The target was a HAD family hydrolase from Chloroflexota.

Target sequence: MDAIVFDWDGTLVDTLPAITRANATVLESYGLTFDPETYRAAYSPDWQEMYVRLGIDRSRMAEAGERWLAAYAVEMDGARPMLRAGEALERLAGAGLAMGLVTAGDRSVVEEQLVSTGLGRYLPVRVCAGDLPVMKPHPAPLRKALAELGLAAVPERTAYVGDAQDDMRMARAVGARGVGIVSMLGTREDLLAAGASDVVNSVADWVDGFLAAR

Starting minibinder sequence: MMSFEEVFEYLKRRFGPNSAFRPFRNRMFMKPVFDFFLGGAETDEEFEEALRLLVRLFERVLKRNE

In silico complex, binder last:
Amino acid sequence: MDAIVFDWDGTLVDTLPAITRANATVLESYGLTFDPETYRAAYSPDWQEMYVRLGIDRSRMAEAGERWLAAYAVEMDGARPMLRAGEALERLAGAGLAMGLVTAGDRSVVEEQLVSTGLGRYLPVRVCAGDLPVMKPHPAPLRKALAELGLAAVPERTAYVGDAQDDMRMARAVGARGVGIVSMLGTREDLLAAGASDVVNSVADWVDGFLAAR
Amino acid sequence: MMSFEEVFEYLKRRFGPNSAFRPFRNRMFMKPVFDFFLGGAETDEEFEEALRLLVRLFERVLKRNE
């Protein structure tokens, strides 16, 4: 393994707090509390049904939706590194691994976040939304990153780390090793079915195991 | 049903110019909006109804901030 290429949102930076804070803000505005167990128990792909289960009157769903949008906009300015992400990247750099980023995120926003999180010094190779006319799960974004890393001929020497099925499909299409990050909304089974070779709880956990086995 | 990309471009074209709604700056910030409001739709009719609601919510939220 000569290189590790990362997704951004949900992998190196935590976007769940923004969604979680938006829901909490809405619930609090109705005098309700939000906690992870209650949320998981009430979850529905139909957000109105989920909010009814959480205690919001069905007649108030338009208002609740407005509150969610407003709260979400406020929360999006606060990108935070995933727990121990900086330590993990520092350890990979110290072990001589080449590193890169392939993200569906917009370049201007991702570059601002790379500065504010301090992770940019580890990730010199960056493929962002709009760099190519195609996006994940198409293999081209990861192939572009591998070419910039000098590994285009040996994709099997690269791990791609992400939290979505499209990340795993892209890695498989390239011939790179897919590492899946489990999230509250993504399952181990979904990631394995999409082609993940490893499924772990975080980048930091994967790096702990990866370096220990080297 | 419209894809996330089609919805994103539609909403961005309709509401993005001069908008203070920062999630229009990045499709990854808009993906959770799509998933939250539209991700539960199972039929074309459900999707269209959910999209109409989302458009009305944007009109109200963004108009209030003008």

All structures and binding effects described here were computed, not measured.

## Candidate 1

The binder's substitutions were R to N at position 22, F to L at 29, P to W at 32 and G to V at 39. Originally, R22 paired with target D77, F29 and P32 both met target Y72, and G39 grazed target P45. This set was predicted to fall far short of the parent sequence, here the starting design. No reliable pose emerged, perhaps because tryptophan overfilled proline's space.

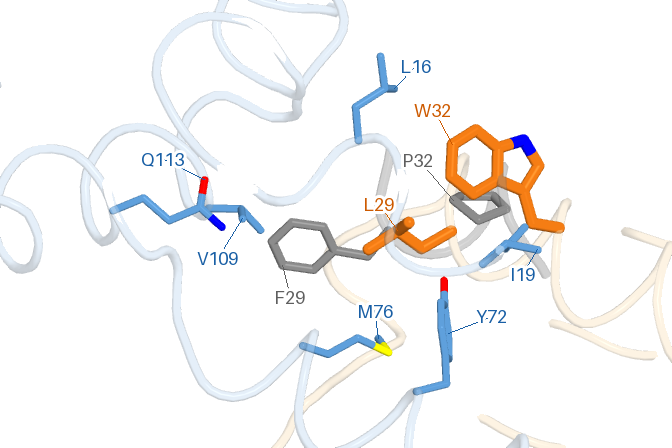
F to L at 29 and P to W at 32 near target I19, Y72 and M76, with old side chains gray, new ones orange and target residues blue. These views use one predicted model apiece and draw its polar contacts as dashes; only those that persist from model to model count as bonds in the text.

## Candidate 2

R to D at position 25, V to W at 33 and G to V at 39 came together. R25 had paired with target E112, V33 had rested against target W68, L69 and Y72, and G39 had skimmed target P45. Against the parent sequence, predicted binding was far weaker. The binder could not be placed confidently; charge repulsion or crowding may have contributed.

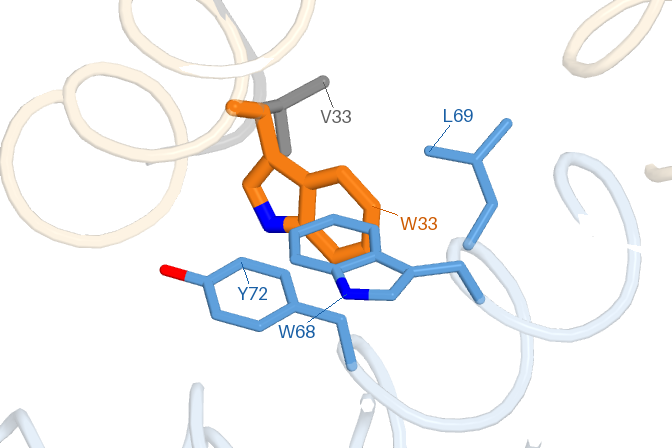
V to W at 33, overlaid on the parent pose beside target W68, L69 and Y72.

## Candidate 3

R to N at position 25 accompanied L to R at 57 and F to Y at 58. The old residues contacted target E112, A62 and G65, and L69, respectively. The modelled complex appeared far less stable than the parent's. Its geometry was uncertain, but burying arginine's charge could have been costly.

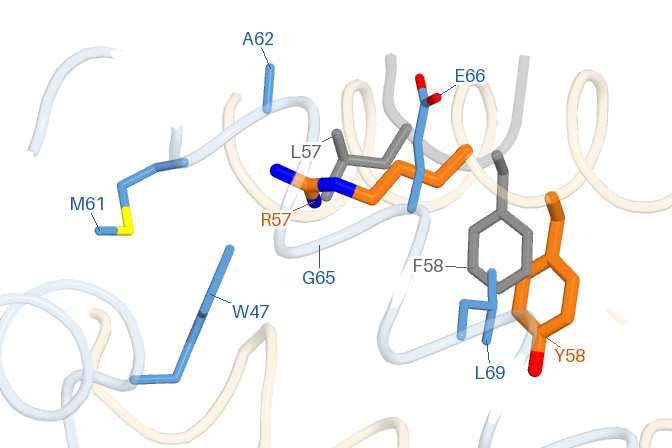
L to R at 57 and F to Y at 58 near target A62, G65 and L69.

## Candidate 4

Next came P to V at position 23, V to M at 33 and R to N at 60. P23 and V33 had both touched target Y72, while R60 formed a salt bridge with target E66. The combination hurt predicted binding. Without a dependable pose, the cause remained unclear.

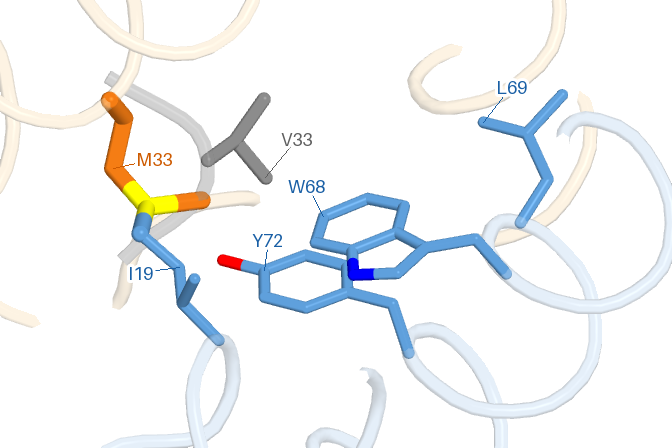
V to M at 33 among target W68, L69 and Y72.

## Candidate 5

L to I at position 57 altered a residue lying against target A62 and G65. The substitution enhanced predicted affinity, and this candidate became the parent sequence. I57 met target G65, E66 and L69, and binder V61 reached target A70, although binder N26 lost a hydrogen bond. Isoleucine branches closer to the backbone, which probably suited this helix surface.

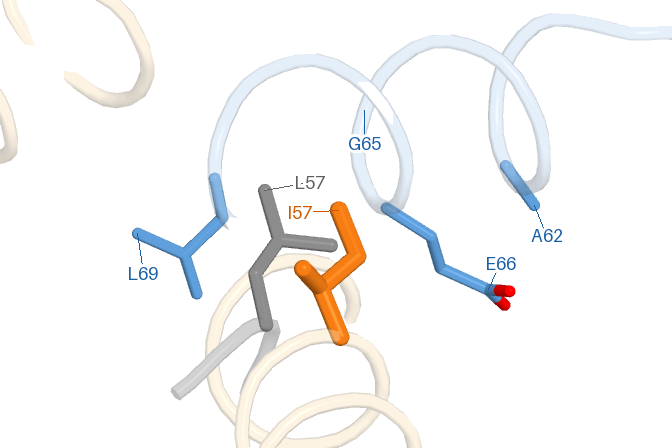
L to I at 57 against target A62, G65, E66 and L69.

## Candidate 6

This candidate combined R to H at position 22, L to V at 53 and R to Y at 60. R22 had paired with target D77 and E112, and R60 with target E66, while L53 touched target A62. The variant showed much poorer predicted binding. Those salt bridges vanished, though Y60 still touched E66, and V53 only brushed target W47. Lost charge pairing was a plausible contributor.

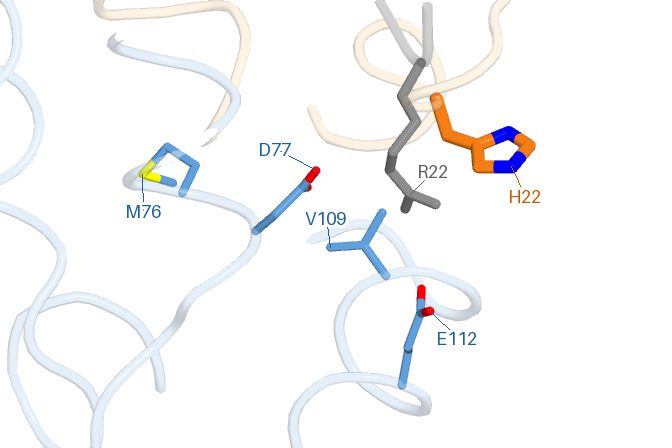
R to H at 22 near target M76, D77 and E112.

## Candidate 7

P to L at position 32 replaced a ring nestled against target I19 and Y72. It was predicted to underperform the parent sequence. Leucine kept both partners, but binder P23 shifted from target Y72 and M76 to A73. The larger side chain may have disturbed the binder's seating.

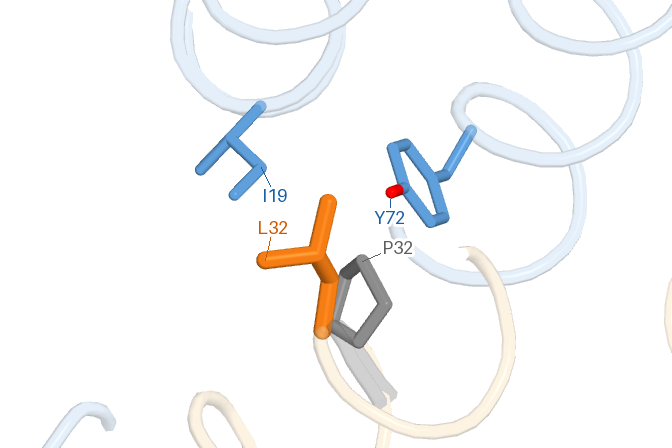
P to L at 32 beside target I19 and Y72, with the parent overlaid.

## Candidate 8

The substitutions were R to H at position 25, P to F at 32 and R to K at 60. In this parent, R25 lacked a steady partner, P32 met target I19 and Y72, and R60 paired with target E66. Computed binding was far weaker than the parent's. No trustworthy pose resulted, though bulk at 32 was again a suspect.

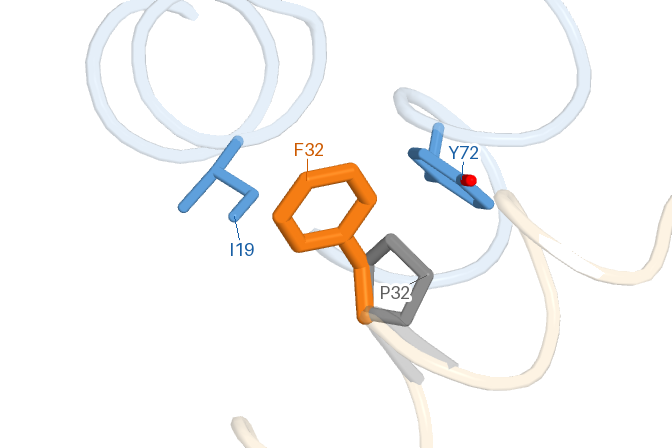
P to F at 32, overlaid on the parent pose beside target I19 and Y72.

## Candidate 9

I to T at position 57 joined F to I at 58 and R to K at 64. I57 and F58 had shared target L69, and R64 had grazed target E66. The predicted complex looked less stable than the parent's. K64 gained a salt bridge to E66, but T57 lost target G65. Reduced hydrophobic bulk at 57 and 58 may have outweighed that gain.

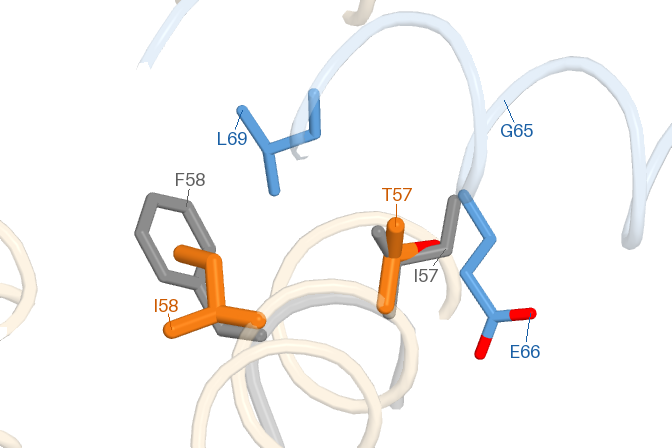
I to T at 57 and F to I at 58 near target G65, E66 and L69, with the parent overlaid.

## Candidate 10

This candidate carried F to H at position 29, L to F at 51, R to N at 60 and R to K at 64. F29 had contacted target Y72 and M76, L51 had no steady partner, and target E66 had paired with R60 while grazing R64. The set helped predicted binding and was carried forward. H29 kept both partners, N60 hydrogen-bonded to E66, and F51 and K64 made no lasting contact. These contacts did not explain the gain.

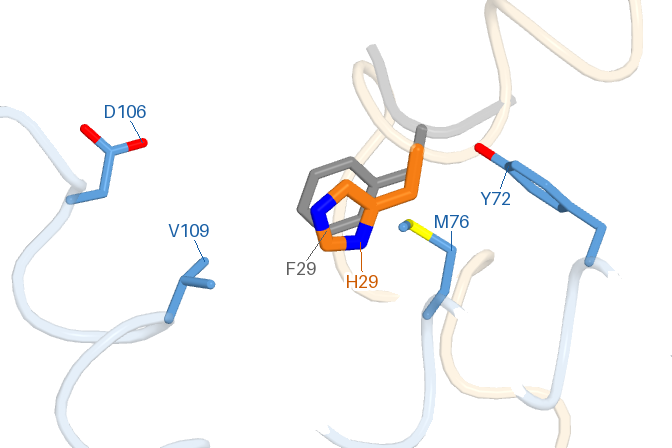
F to H at 29 near target Y72, M76 and V109.

## Candidate 11

Here the substitutions were F to L at position 21, R to K at 25, F to S at 36 and G to M at 39. On the target, F21 had covered L69 and A73, R25 had paired with E112, F36 had met W47, Y51 and W68, and G39 had skimmed P45. Together they sharply reduced predicted affinity. The pose was unresolved, but removing a ring from that aromatic cluster probably contributed.

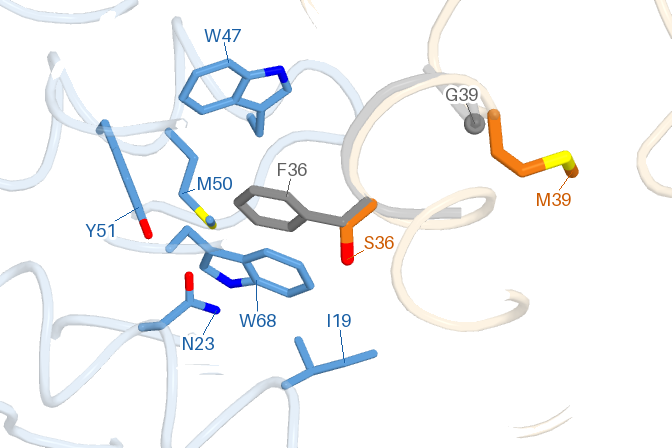
F to S at 36 and G to M at 39, overlaid on the parent pose near target W47, Y51 and W68.

## Candidate 12

F to M at position 36 came with L to A at 53 and I to M at 57. The old residues touched the target's aromatic cluster, its A62, and its G65, E66 and L69, respectively. The variant showed poorer modelled binding. M36 retained the cluster, but A53 lost contact, M57 traded L69 for target W47, and binder G40 lost its backbone hydrogen bond to target P45. Looser packing was a possible cause.

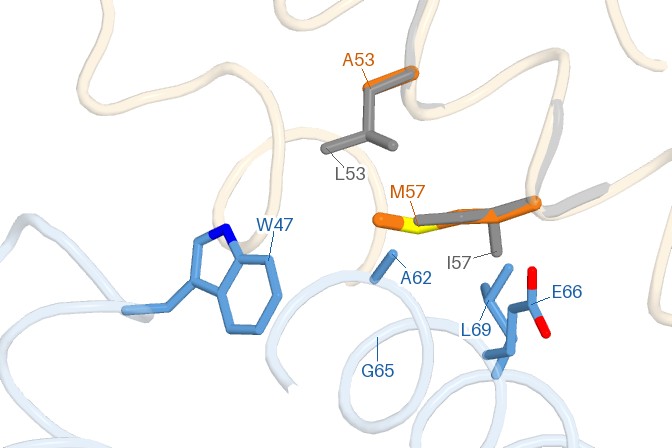
I to M at 57 and L to A at 53 near target W47, A62 and L69, with the parent overlaid.

## Candidate 13

L to E at position 53 changed only the residue resting on target A62. In the predictions, it ranked below the parent sequence. E53 scarcely reached A62, suggesting that a charged group could not replace leucine's nonpolar contact.

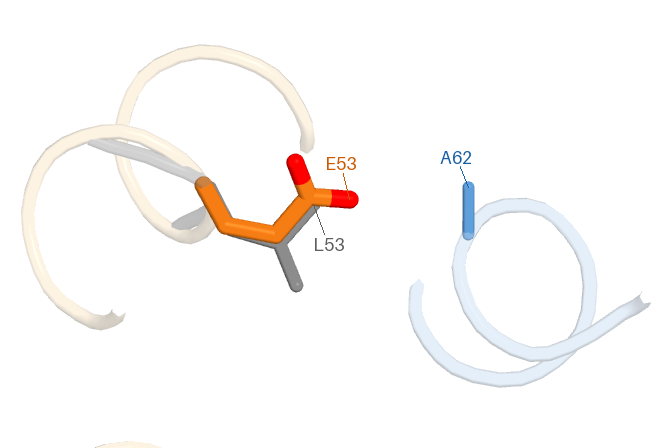
L to E at 53 beside target A62, with the parent overlaid.

## Candidate 14

P to K at position 23 accompanied F to L at 51 and K to R at 64. P23 had only brushed target Y72, A73 and M76, and the other two lacked steady partners. Predicted binding was stronger than the parent's, making this the new parent sequence. K23 formed a salt bridge with target D77, as did R64 with target E66. Binder F24 also took over from F21 against target L69 and A73. Both charge pairing and repacking may have helped.

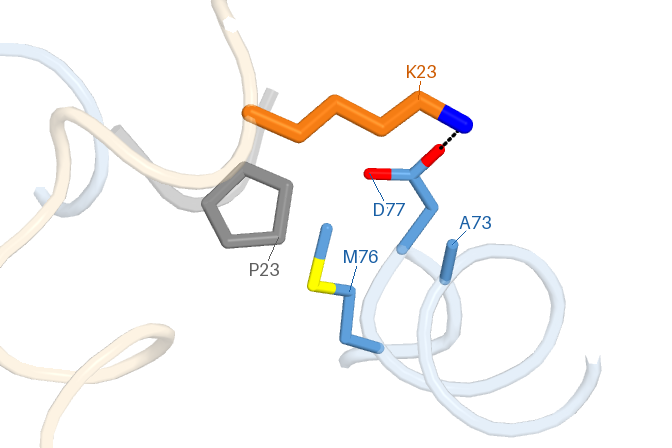
P to K at 23 near target A73, M76 and D77, with the previous parent overlaid.

## Candidate 15

The substitutions were E to L at position 5, M to F at 28 and L to H at 53. E5 had grazed target M135, M28 had met target D9 and G105, and L53 had touched target A62. The computed complex appeared less stable than the parent's. L5 had no steady partner, F28 reached target G10, T15 and L185, and H53 moved to target W47. Binder N26 lost its packing against target D106 and V109, possibly offsetting the new contacts.

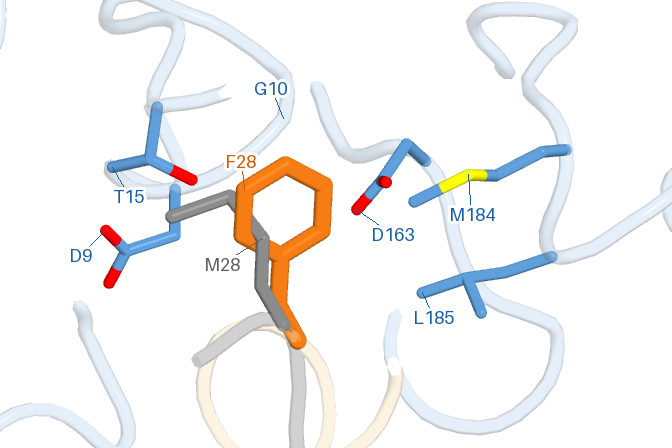
M to F at 28 near target D9, G10, T15 and L185, with the parent overlaid.

## Candidate 16

This candidate combined K to P at position 23, M to R at 28, P to G at 32 and N to R at 60. The old residues' target partners included D77, D9, Y72 and E66, respectively. The set greatly hurt predicted binding. R28 and R60 formed salt bridges with D9 and E66, but P23 lost contact and G32 kept only glancing ones. The new charge pairs apparently could not compensate.

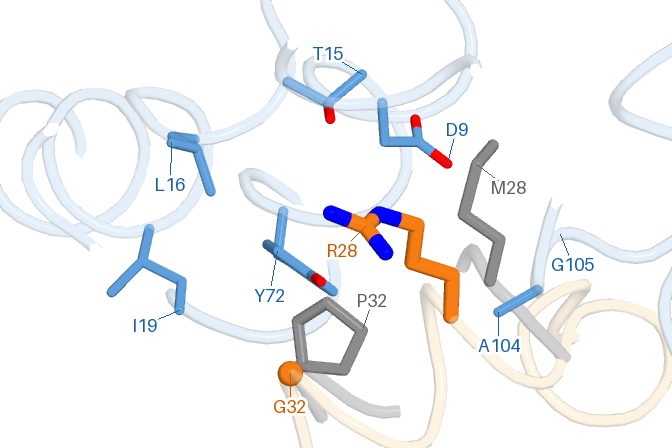
M to R at 28 and P to G at 32 near target D9, I19, Y72 and G105.

## What the predictions favored

Candidate 14 was best overall, with far better predicted binding than the start. It carried P to K at position 23, F to H at 29, L to I at 57 and R to N at 60.

Final sequence: MMSFEEVFEYLKRRFGPNSAFRKFRNRMHMKPVFDFFLGGAETDEEFEEALRLLVRIFENVLKRNE

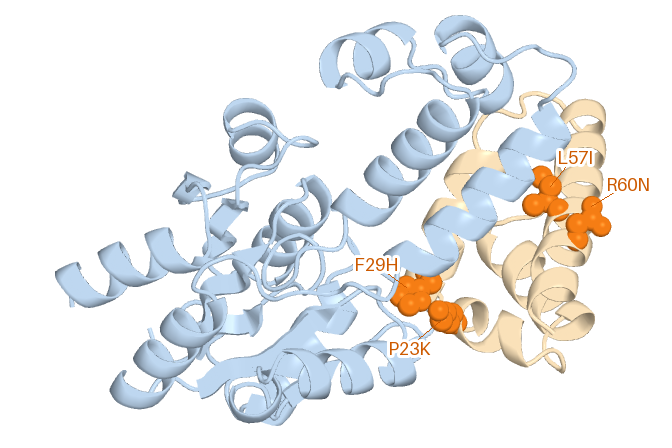
The final complex, with the target pale blue, the binder pale orange and side chains differing from the start as orange spheres.

The predictions favored a hydrophobic binder face, with F24, V33, F37, I57, F58 and V61 along the target helix bearing W68, L69 and Y72, and aromatic F36 against target W47, Y51 and W68. Single substitutions gave the clearest preferences: isoleucine over leucine at 57, compact proline over leucine at 32, and nonpolar leucine over glutamate at 53.

Around that face, the best model placed binder M28 by target D9 and G105, H29 by target M76, positive K23 by target D77, and polar N60 and positive R64 by target E66. Evidence for these came only from combined substitutions. With the same caveat, the predictions argued against large rings at binder positions 28, 32 and 33, a small polar residue at 36, and polar or charged residues at 57.